# Designing a nanobody against SpoVG

The target is the SpoVG protein of Sporolituus thermophilus DSM 23256.

Target sequence: MMKITSVMFKKANRQQEKLPGVIAIANIEIENAIVIRDVLFGKYPDDSNKYFLRFPRRKSQIGFYLVAYCISKEIHEQVIAQVIEAWQRIDTNEFEQEGKTVVEIV

Starting nanobody, numbered sequentially along the chain: QVQLVESGGGLVQPGRSLRLSCAASGYTLEDYITAWYRQAPGKQRELVASIDYSDYIEYADSVKGRFTISRDNGKNTVYLQMNSLKPEDTAVYYCNVPGTDYWGQGTQVTVSS

Predicted complex (target, then binder):
């Protein structure tokens, strides 16, 4: 099981909010070793109540490149479950006042 | 044995359409990201469309509005519908599972008068 060791949640900027359902930007720390920054975290606006992660990509003049991603659905489900758990444990006052908060996962 | 087989390429006039297929065997295609790449002679291979395991879709700006990626899980196949084809779309098209060595052999698309 891939272990997420911390998540920093930040408020989305204007451009990031144009995607329907985005509720925060997540910087995900993996295994105390790697941080993937600028992952979009949100909830689909329909009645499904499903959360989503959208990993960062880089545009080029002729295409785009996947910068980071989960290789499979199984791994994606492991990662998003840990991010959801972290989201449910945020310091809401800190998030609202500072625009960011960090959740450590033990 | 994992295999990806592209098909549906050909020679067409500008403004016409082609539909490419990427048939997968040896794994469940819907559990992975599938991406369409293209490579013209002398140029770098570029990612033009992708579909992930939650049906989230991305396109390169150069094909947005003209190309459509889709998946048929029952046939374990990903498609690329290419409309309003232009000469600059001429390339060998490959499907791939990003992060793996799983590539098809490619299918040639040529758009010429």
């Amino acid at each position: 099981m891939m272990k997420i060791t911390s998540v920093m949640f930040k408020k989305a900027n204007r451009q990031q909010e144009k995607l329907p359902g985005v509720i925060a930007i997540a910087n995900i720390e993996i295994e105390n070793a790697i941080v993937i920054r600028d992952v979009l975290f949100g909830k689909y606006p329909d009645d499904s109540n499903k959360y989503f992660l959208r990993f960062p990509r880089r545009k080029s003049q002729i295409g785009f490149y996947l910068v980071a991603y989960c290789i499979s659905k199984e791994i994606h489900e492991q990662v998003i479950a840990q991010v959801i758990e972290a989201w449910q444990r945020i310091d809401t006052n800190e998030f609202e006042q500072e625009g960011k908060t960090v959740v450590e996962i033990v | 044995q994992v295999q990806l087989v592209e098909s549906g390429g050909g020679l067409v006039q500008p403004g016409r359409s082609l539909r490419l297929s990427c048939a997968a065997s040896g794994y469940t295609l819907e559990d992975y990201i599938t991406a369409w790449y293209r490579q013209a002679p002398g140029k770098q291979r570029e990612l033009v469309a992708s579909i992930d395991y939650s049906d989230y879709i991305e396109y390169a700006d150069s094909v947005k509005g003209r190309f459509t990626i889709s998946r048929d899980n029952g046939k374990n196949t990903v498609y690329l519908q290419m409309n309003s084809l232009k000469p600059e779309d001429t390339a060998v098209y490959y499907c791939n599972v990003p992060g793996t060595d799983y590539w098809g052999q490619g299918t040639q698309v040529t758009v010429s008068s």

All structures and binding effects described here were inferred by computation, and none was observed in an experiment.

## Across the binding loops

The first mutant carried p.Asp52Asn in the nanobody's CDR2, and its predicted binding was reduced relative to the starting design. Asp52 had made no steady contact with the target, and the mutant could not be placed reliably, so contacts did not explain the loss. The starting design remained the template, meaning the best design so far, on which each mutant was built and against which it was judged.

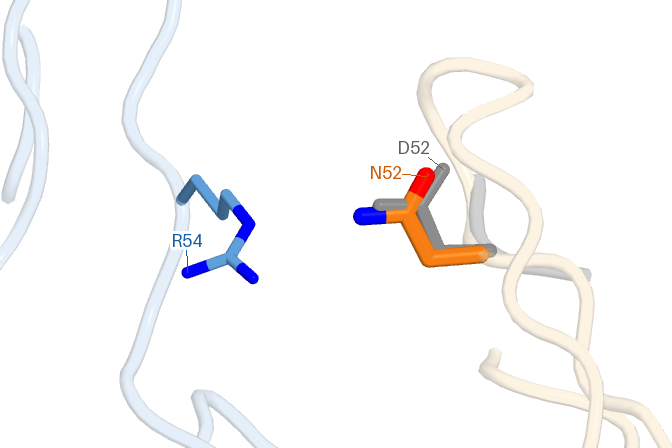
The p.Asp52Asn site near target Arg54, with the old side chain in gray, the new one in orange and target residues in blue. In every panel, a dashed line is a polar contact in that particular model; some don't hold up in repeat predictions, and the text doesn't count them.

In CDR3, p.Pro98Arg was predicted to diminish binding. The binder's proline had rested against target Leu66 and Tyr69, whereas the arginine mutant had no dependable binding mode. A long, charged side chain was probably a poor match for this largely nonpolar patch.

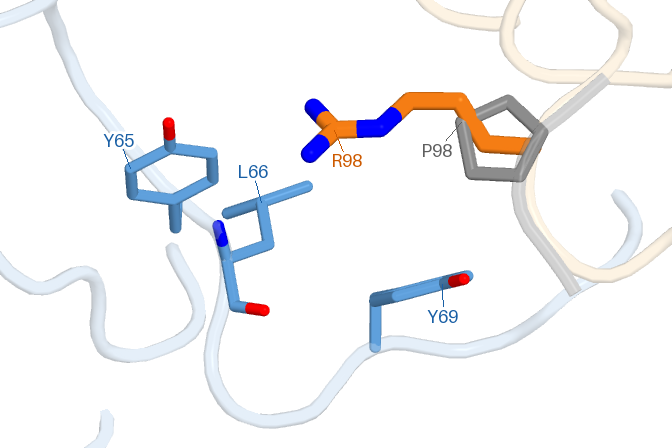
The p.Pro98Arg substitution beside target Tyr65, Leu66 and Tyr69.

The CDR1 substitution p.Tyr32Leu gave a predicted loss. Tyr32 had lain against Ile71 and Ser72 in a target loop, and with leucine the arrangement of the complex became uncertain. Leucine is also hydrophobic, but it may have lacked the reach and flat face of the ring.

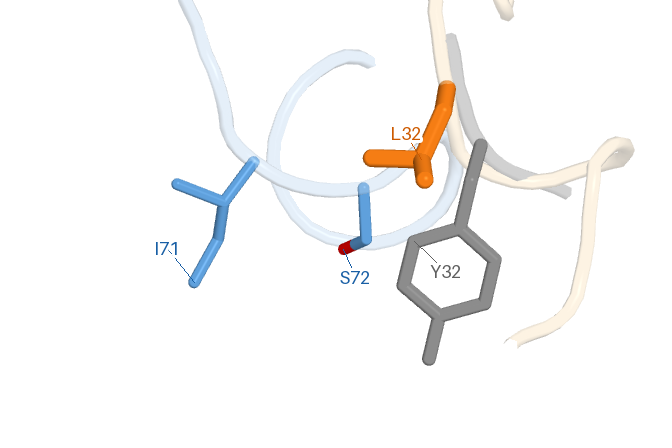
The p.Tyr32Leu substitution next to target Ile71 and Ser72.

One position along, p.Ile33Tyr was predicted to be deleterious. The binder's Ile33 had packed against target Tyr69, and no trustworthy complex emerged with tyrosine in its place. The larger ring may have crowded a spot that suited a compact, branched side chain.

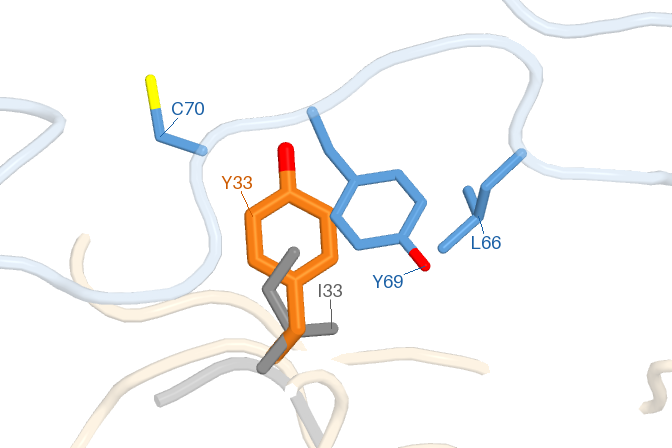
The p.Ile33Tyr mutant overlaid on the template's pose, with target Leu66, Tyr69 and Cys70.

With p.Tyr56Leu in CDR2, predicted binding was reduced. Tyr56 had leaned on target Arg54, a pairing in which an aromatic ring can interact with the charged end of arginine. The mutant's position on the target was unresolved, but leucine, having neither a ring nor a polar group, plausibly had little to offer there.

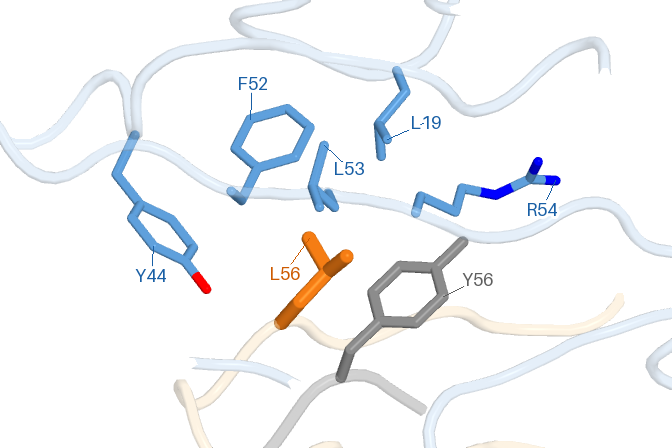
The p.Tyr56Leu substitution among target Leu19, Tyr44, Phe52, Leu53 and Arg54.

## CDR2 and its neighbours

A mutant combining p.Tyr32Leu, p.Tyr53Phe, p.Ser54Ile and p.Glu58Tyr showed a predicted loss. In the template, Tyr53 had hydrogen-bonded to target His76 and the backbone of Cys70, while Glu58 had formed a salt bridge with target Arg57. The binder's Ser54 had only grazed target Tyr44.

Phenylalanine removed the hydroxyl at position 53, tyrosine removed the charge at 58, and leucine at 32 had already fared poorly alone. With no reliable structure for the mutant, the share of each substitution was unknown.

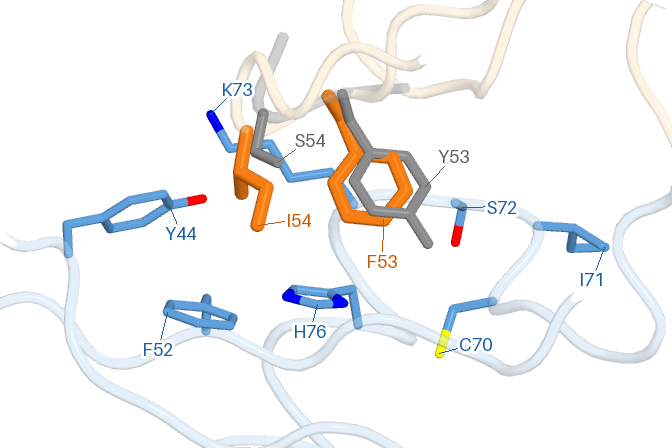
The p.Tyr53Phe and p.Ser54Ile substitutions with target Tyr44, Phe52, Cys70, Lys73 and His76.

Next came p.Ser50Lys, which was predicted to diminish binding. The binder's small Ser50 had just brushed target Phe64, and the lysine mutant did not settle into a convincing pose. Lysine may have been too long for the space, or its charge unwelcome beside a hydrophobic surface.

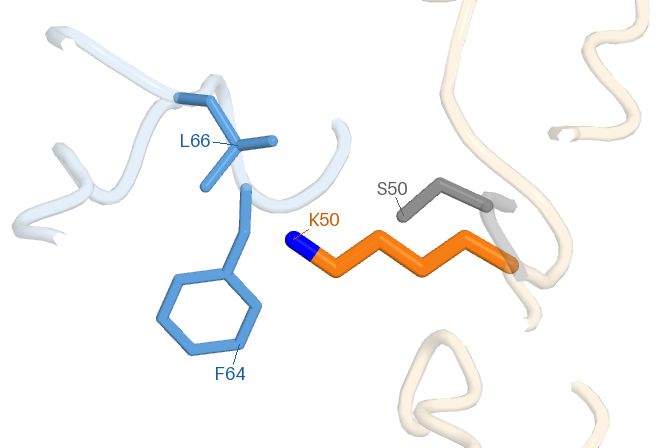
The p.Ser50Lys substitution near target Phe64 and Leu66.

The substitution p.Ser54Asp was predicted to boost binding. Where serine had made only glancing contact with target Tyr44, aspartate formed a salt bridge with target Arg54. Adding a negative charge near this basic residue was a likely source of the gain, and the mutant became the template.

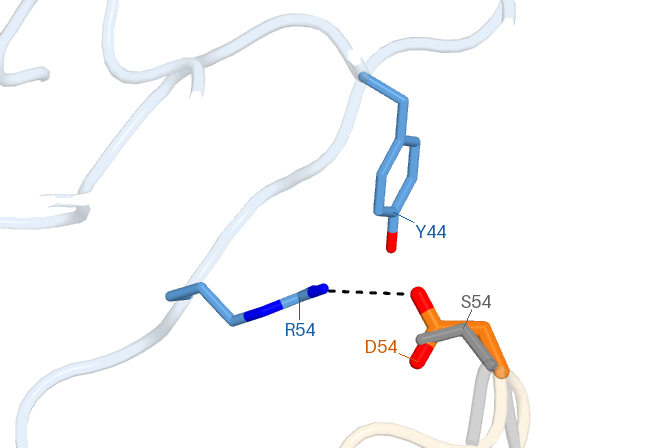
The p.Ser54Asp substitution with target Tyr44 and Arg54.

Together, p.Asp31Gln, p.Tyr32Gly, p.Asp54Tyr and p.Glu58Trp produced a large predicted loss. They removed the acidic partners of target Arg54 and Arg57, along with the ring that had covered target Ile71 and Ser72. The binder's Asp31 had bonded to target Lys73 backbone to backbone, which glutamine could in principle also do. No credible complex was obtained, so the loss could not be traced to one substitution, and the template was kept.

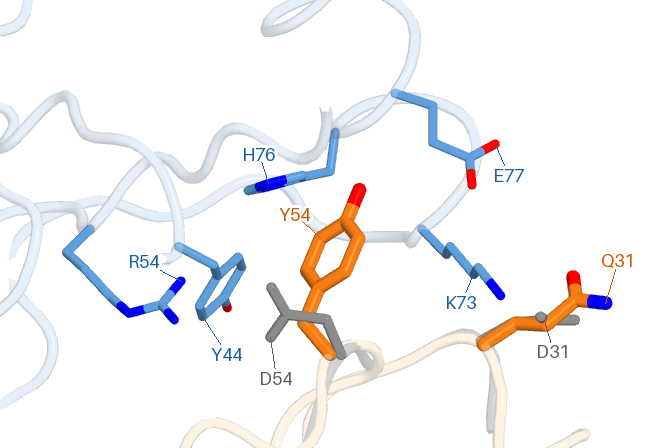
The p.Asp54Tyr and p.Asp31Gln substitutions overlaid on the template's pose, with target Tyr44, Arg54, Lys73, His76 and Glu77.

## The target surface from Leu66 to His76

Predicted binding was improved by p.Pro98Val. Valine packed against target Leu66 and Tyr69, just as proline had, while elsewhere the salt bridge between binder Asp54 and target Arg54 disappeared. The contacts therefore did not account for the gain. Valine may have fitted the nonpolar patch better or let CDR3 relax from proline's fixed backbone geometry. This mutant, carrying Asp54 and Val98, became the template.

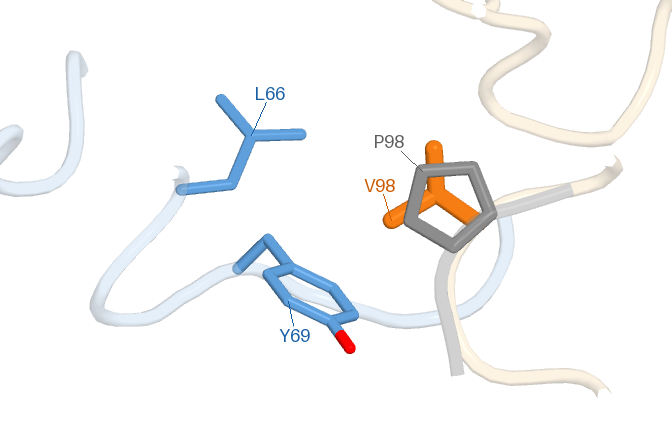
The p.Pro98Val substitution against target Leu66 and Tyr69.

For p.Tyr53Leu, predicted binding was sharply reduced. The binder's Tyr53 had packed against target Ser72, Lys73 and His76 and hydrogen-bonded to both His76 and the Cys70 backbone. The leucine mutant had no well-defined pose. Because this substitution was made alone, it was the clearest evidence that tyrosine mattered here, probably by combining a broad ring with a hydrogen-bonding hydroxyl.

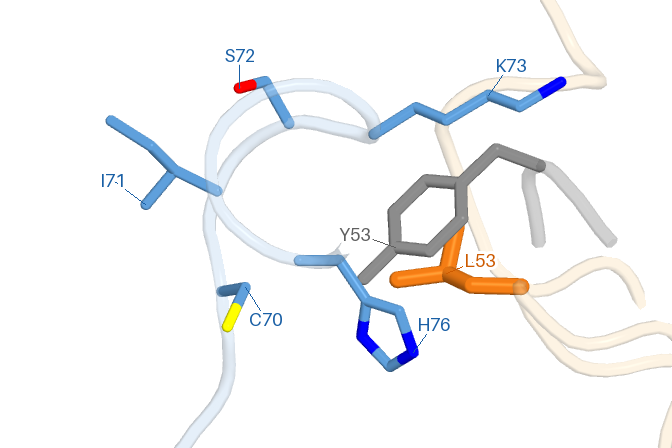
The p.Tyr53Leu substitution beside target Cys70, Ile71, Ser72, Lys73 and His76.

## CDR2 between the target's strand and helix

The combination of p.Asp31Asn, p.Asp54Asn, p.Tyr56Gln and p.Glu58Asp brought a predicted gain. The binder's Asn31 kept the backbone hydrogen bond to target Lys73. Asp54 had by then been only skimming target Lys73 and His76, whereas Asn54 hydrogen-bonded to His76. Gln56 traded tyrosine's packing on target Arg54 for a hydrogen bond to the backbone of target Leu53.

The binder's Asp58 retained glutamate's contacts with target Arg57 and Phe64 and formed salt bridges with both Arg54 and Arg57. Elsewhere, binder Tyr53 regained packing on target Cys70, and framework Leu47 lost touch with target Leu66. Better-placed polar groups plausibly drove the gain, although no substitution could be credited individually. All four were carried into the new template.

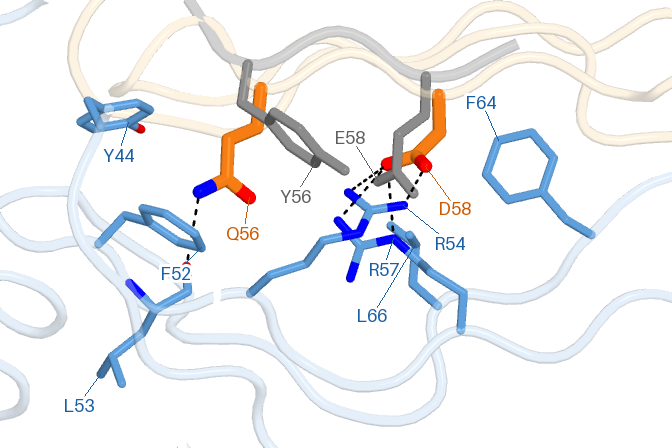
The p.Glu58Asp and p.Tyr56Gln substitutions with target Leu53, Arg54, Arg57 and Phe64.

A mutant with p.Tyr32Thr, p.Ser50Glu, p.Tyr53Met and p.Gly99Ala was predicted to be strongly deleterious. It lost both tyrosines that had contacted the target between Cys70 and His76. It also placed a charge at position 50, near target Phe64 and Leu66, and a methyl group at position 99, where glycine had lightly touched target Tyr69. Its binding mode was undetermined. Earlier single substitutions made the missing tyrosines reasonable suspects, without clearing the other two.

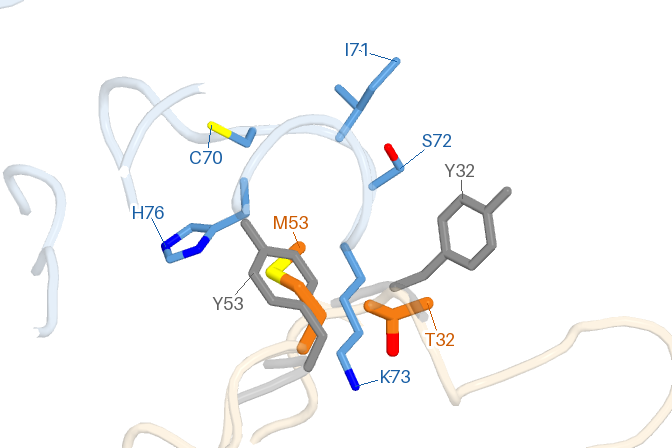
The p.Tyr53Met and p.Tyr32Thr substitutions along target Cys70, Ile71, Ser72, Lys73 and His76.

Introducing p.Ile33Pro, p.Asn54Asp, p.Gln56Asp and p.Asp58Glu greatly reduced predicted binding, and the mutant could not be positioned with confidence. The replaced residues had contacted target Tyr69, His76, the Leu53 backbone and the Arg54–Arg57 pair, respectively.

Asp54 and Glu58 had both appeared in earlier templates, so neither was unsuitable in itself. Proline may have distorted CDR1, or the acids at 54, 56 and 58 may have repelled one another, but these possibilities were not separated.

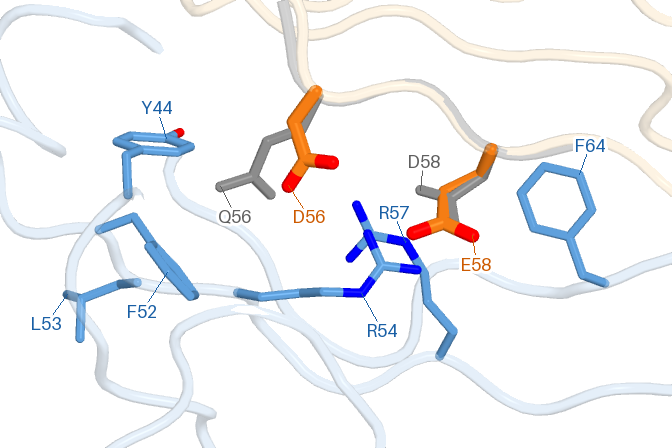
The p.Asp58Glu and p.Gln56Asp substitutions overlaid on the template's pose, with target Leu53, Arg54, Arg57 and Phe64.

The set p.Tyr53Trp, p.Asn54Thr, p.Asp58Leu and p.Gly99Trp was predicted to diminish binding severely. Tryptophan at 53 lacked tyrosine's hydroxyl, threonine replaced the amide that had bonded to target His76, and leucine could not form salt bridges with target Arg54 and Arg57. The second tryptophan added considerable bulk near target Tyr69. Any of these could have contributed, and no dependable structure was available to distinguish them. The template stayed as it was.

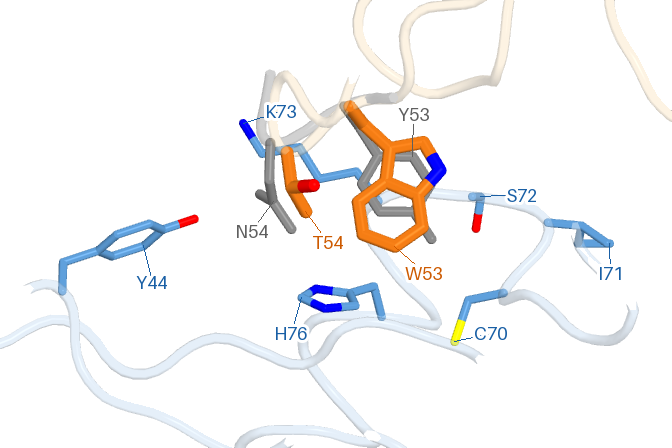
The p.Tyr53Trp and p.Asn54Thr substitutions near target Tyr44, Cys70, Ser72, Lys73 and His76.

## CDR3 against Leu66 and Tyr69

With p.Val98Met, predicted binding was essentially unchanged. Methionine packed against target Leu66 and Tyr69 as valine had. Elsewhere, binder Ala60 gained contact with target Gly63, while binder Tyr53 lost its packing on target Cys70. The patch appeared to accept a longer side chain that was still nonpolar, but with no clear advantage, Val98 was retained.

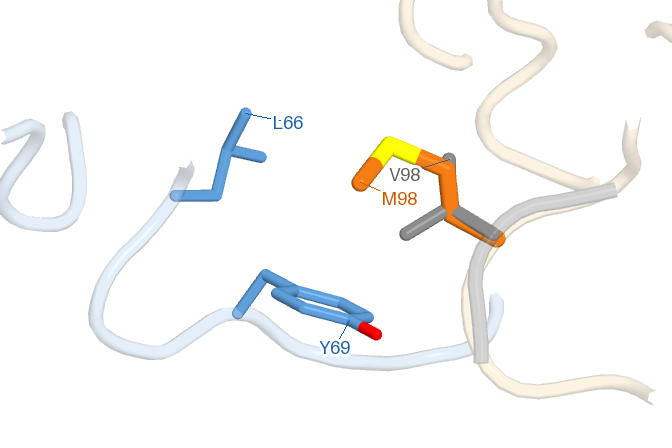
The p.Val98Met substitution against target Leu66 and Tyr69.

## The interface as a whole

The best design differed from the start by p.Asp31Asn, p.Ser54Asn, p.Tyr56Gln, p.Glu58Asp and p.Pro98Val. Its predicted binding was greatly improved over the starting nanobody, although confidence in the modelled interface was only moderate.

Final sequence: QVQLVESGGGLVQPGRSLRLSCAASGYTLENYITAWYRQAPGKQRELVASIDYNDQIDYADSVKGRFTISRDNGKNTVYLQMNSLKPEDTAVYYCNVVGTDYWGQGTQVTVSS

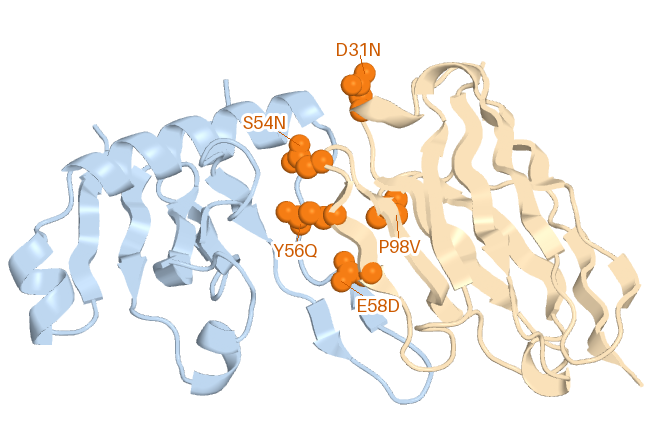
The whole final complex, with the target in pale blue, the binder in pale orange and the side chains that differ from the start as orange spheres.

## What SpoVG wants from a binder

The predictions favored tyrosine at binder position 53, where it packed between target Cys70 and His76 and hydrogen-bonded to both. They also favored Tyr32 against target Ile71 and Ser72, Ile33 against Tyr69, and a nonpolar valine or methionine at 98 against Leu66 and Tyr69.

Along CDR2, the favored arrangement was polar: Asn54 for target His76, Gln56 for the Leu53 backbone and Asp58 for Arg54 and Arg57. These arrived together with Asn31, whose backbone bonded to target Lys73, so the evidence supported them as a group. Framework residues completed the modelled interface, with Glu46 on target Ile62, Leu47 on Phe64 and Asp61 paired with Lys59, though none was varied.

The predictions argued against leucine at 32, 53 or 56, tyrosine at 33, asparagine at 52, lysine at 50 and arginine at 98. Every mutant that removed the acid at 58 also lost predicted binding, though always alongside other substitutions. Overall, the models favored keeping the two tyrosines, covering the Leu66–Tyr69 patch with nonpolar side chains and offering the target's Arg54 and Arg57 a well-placed negative charge.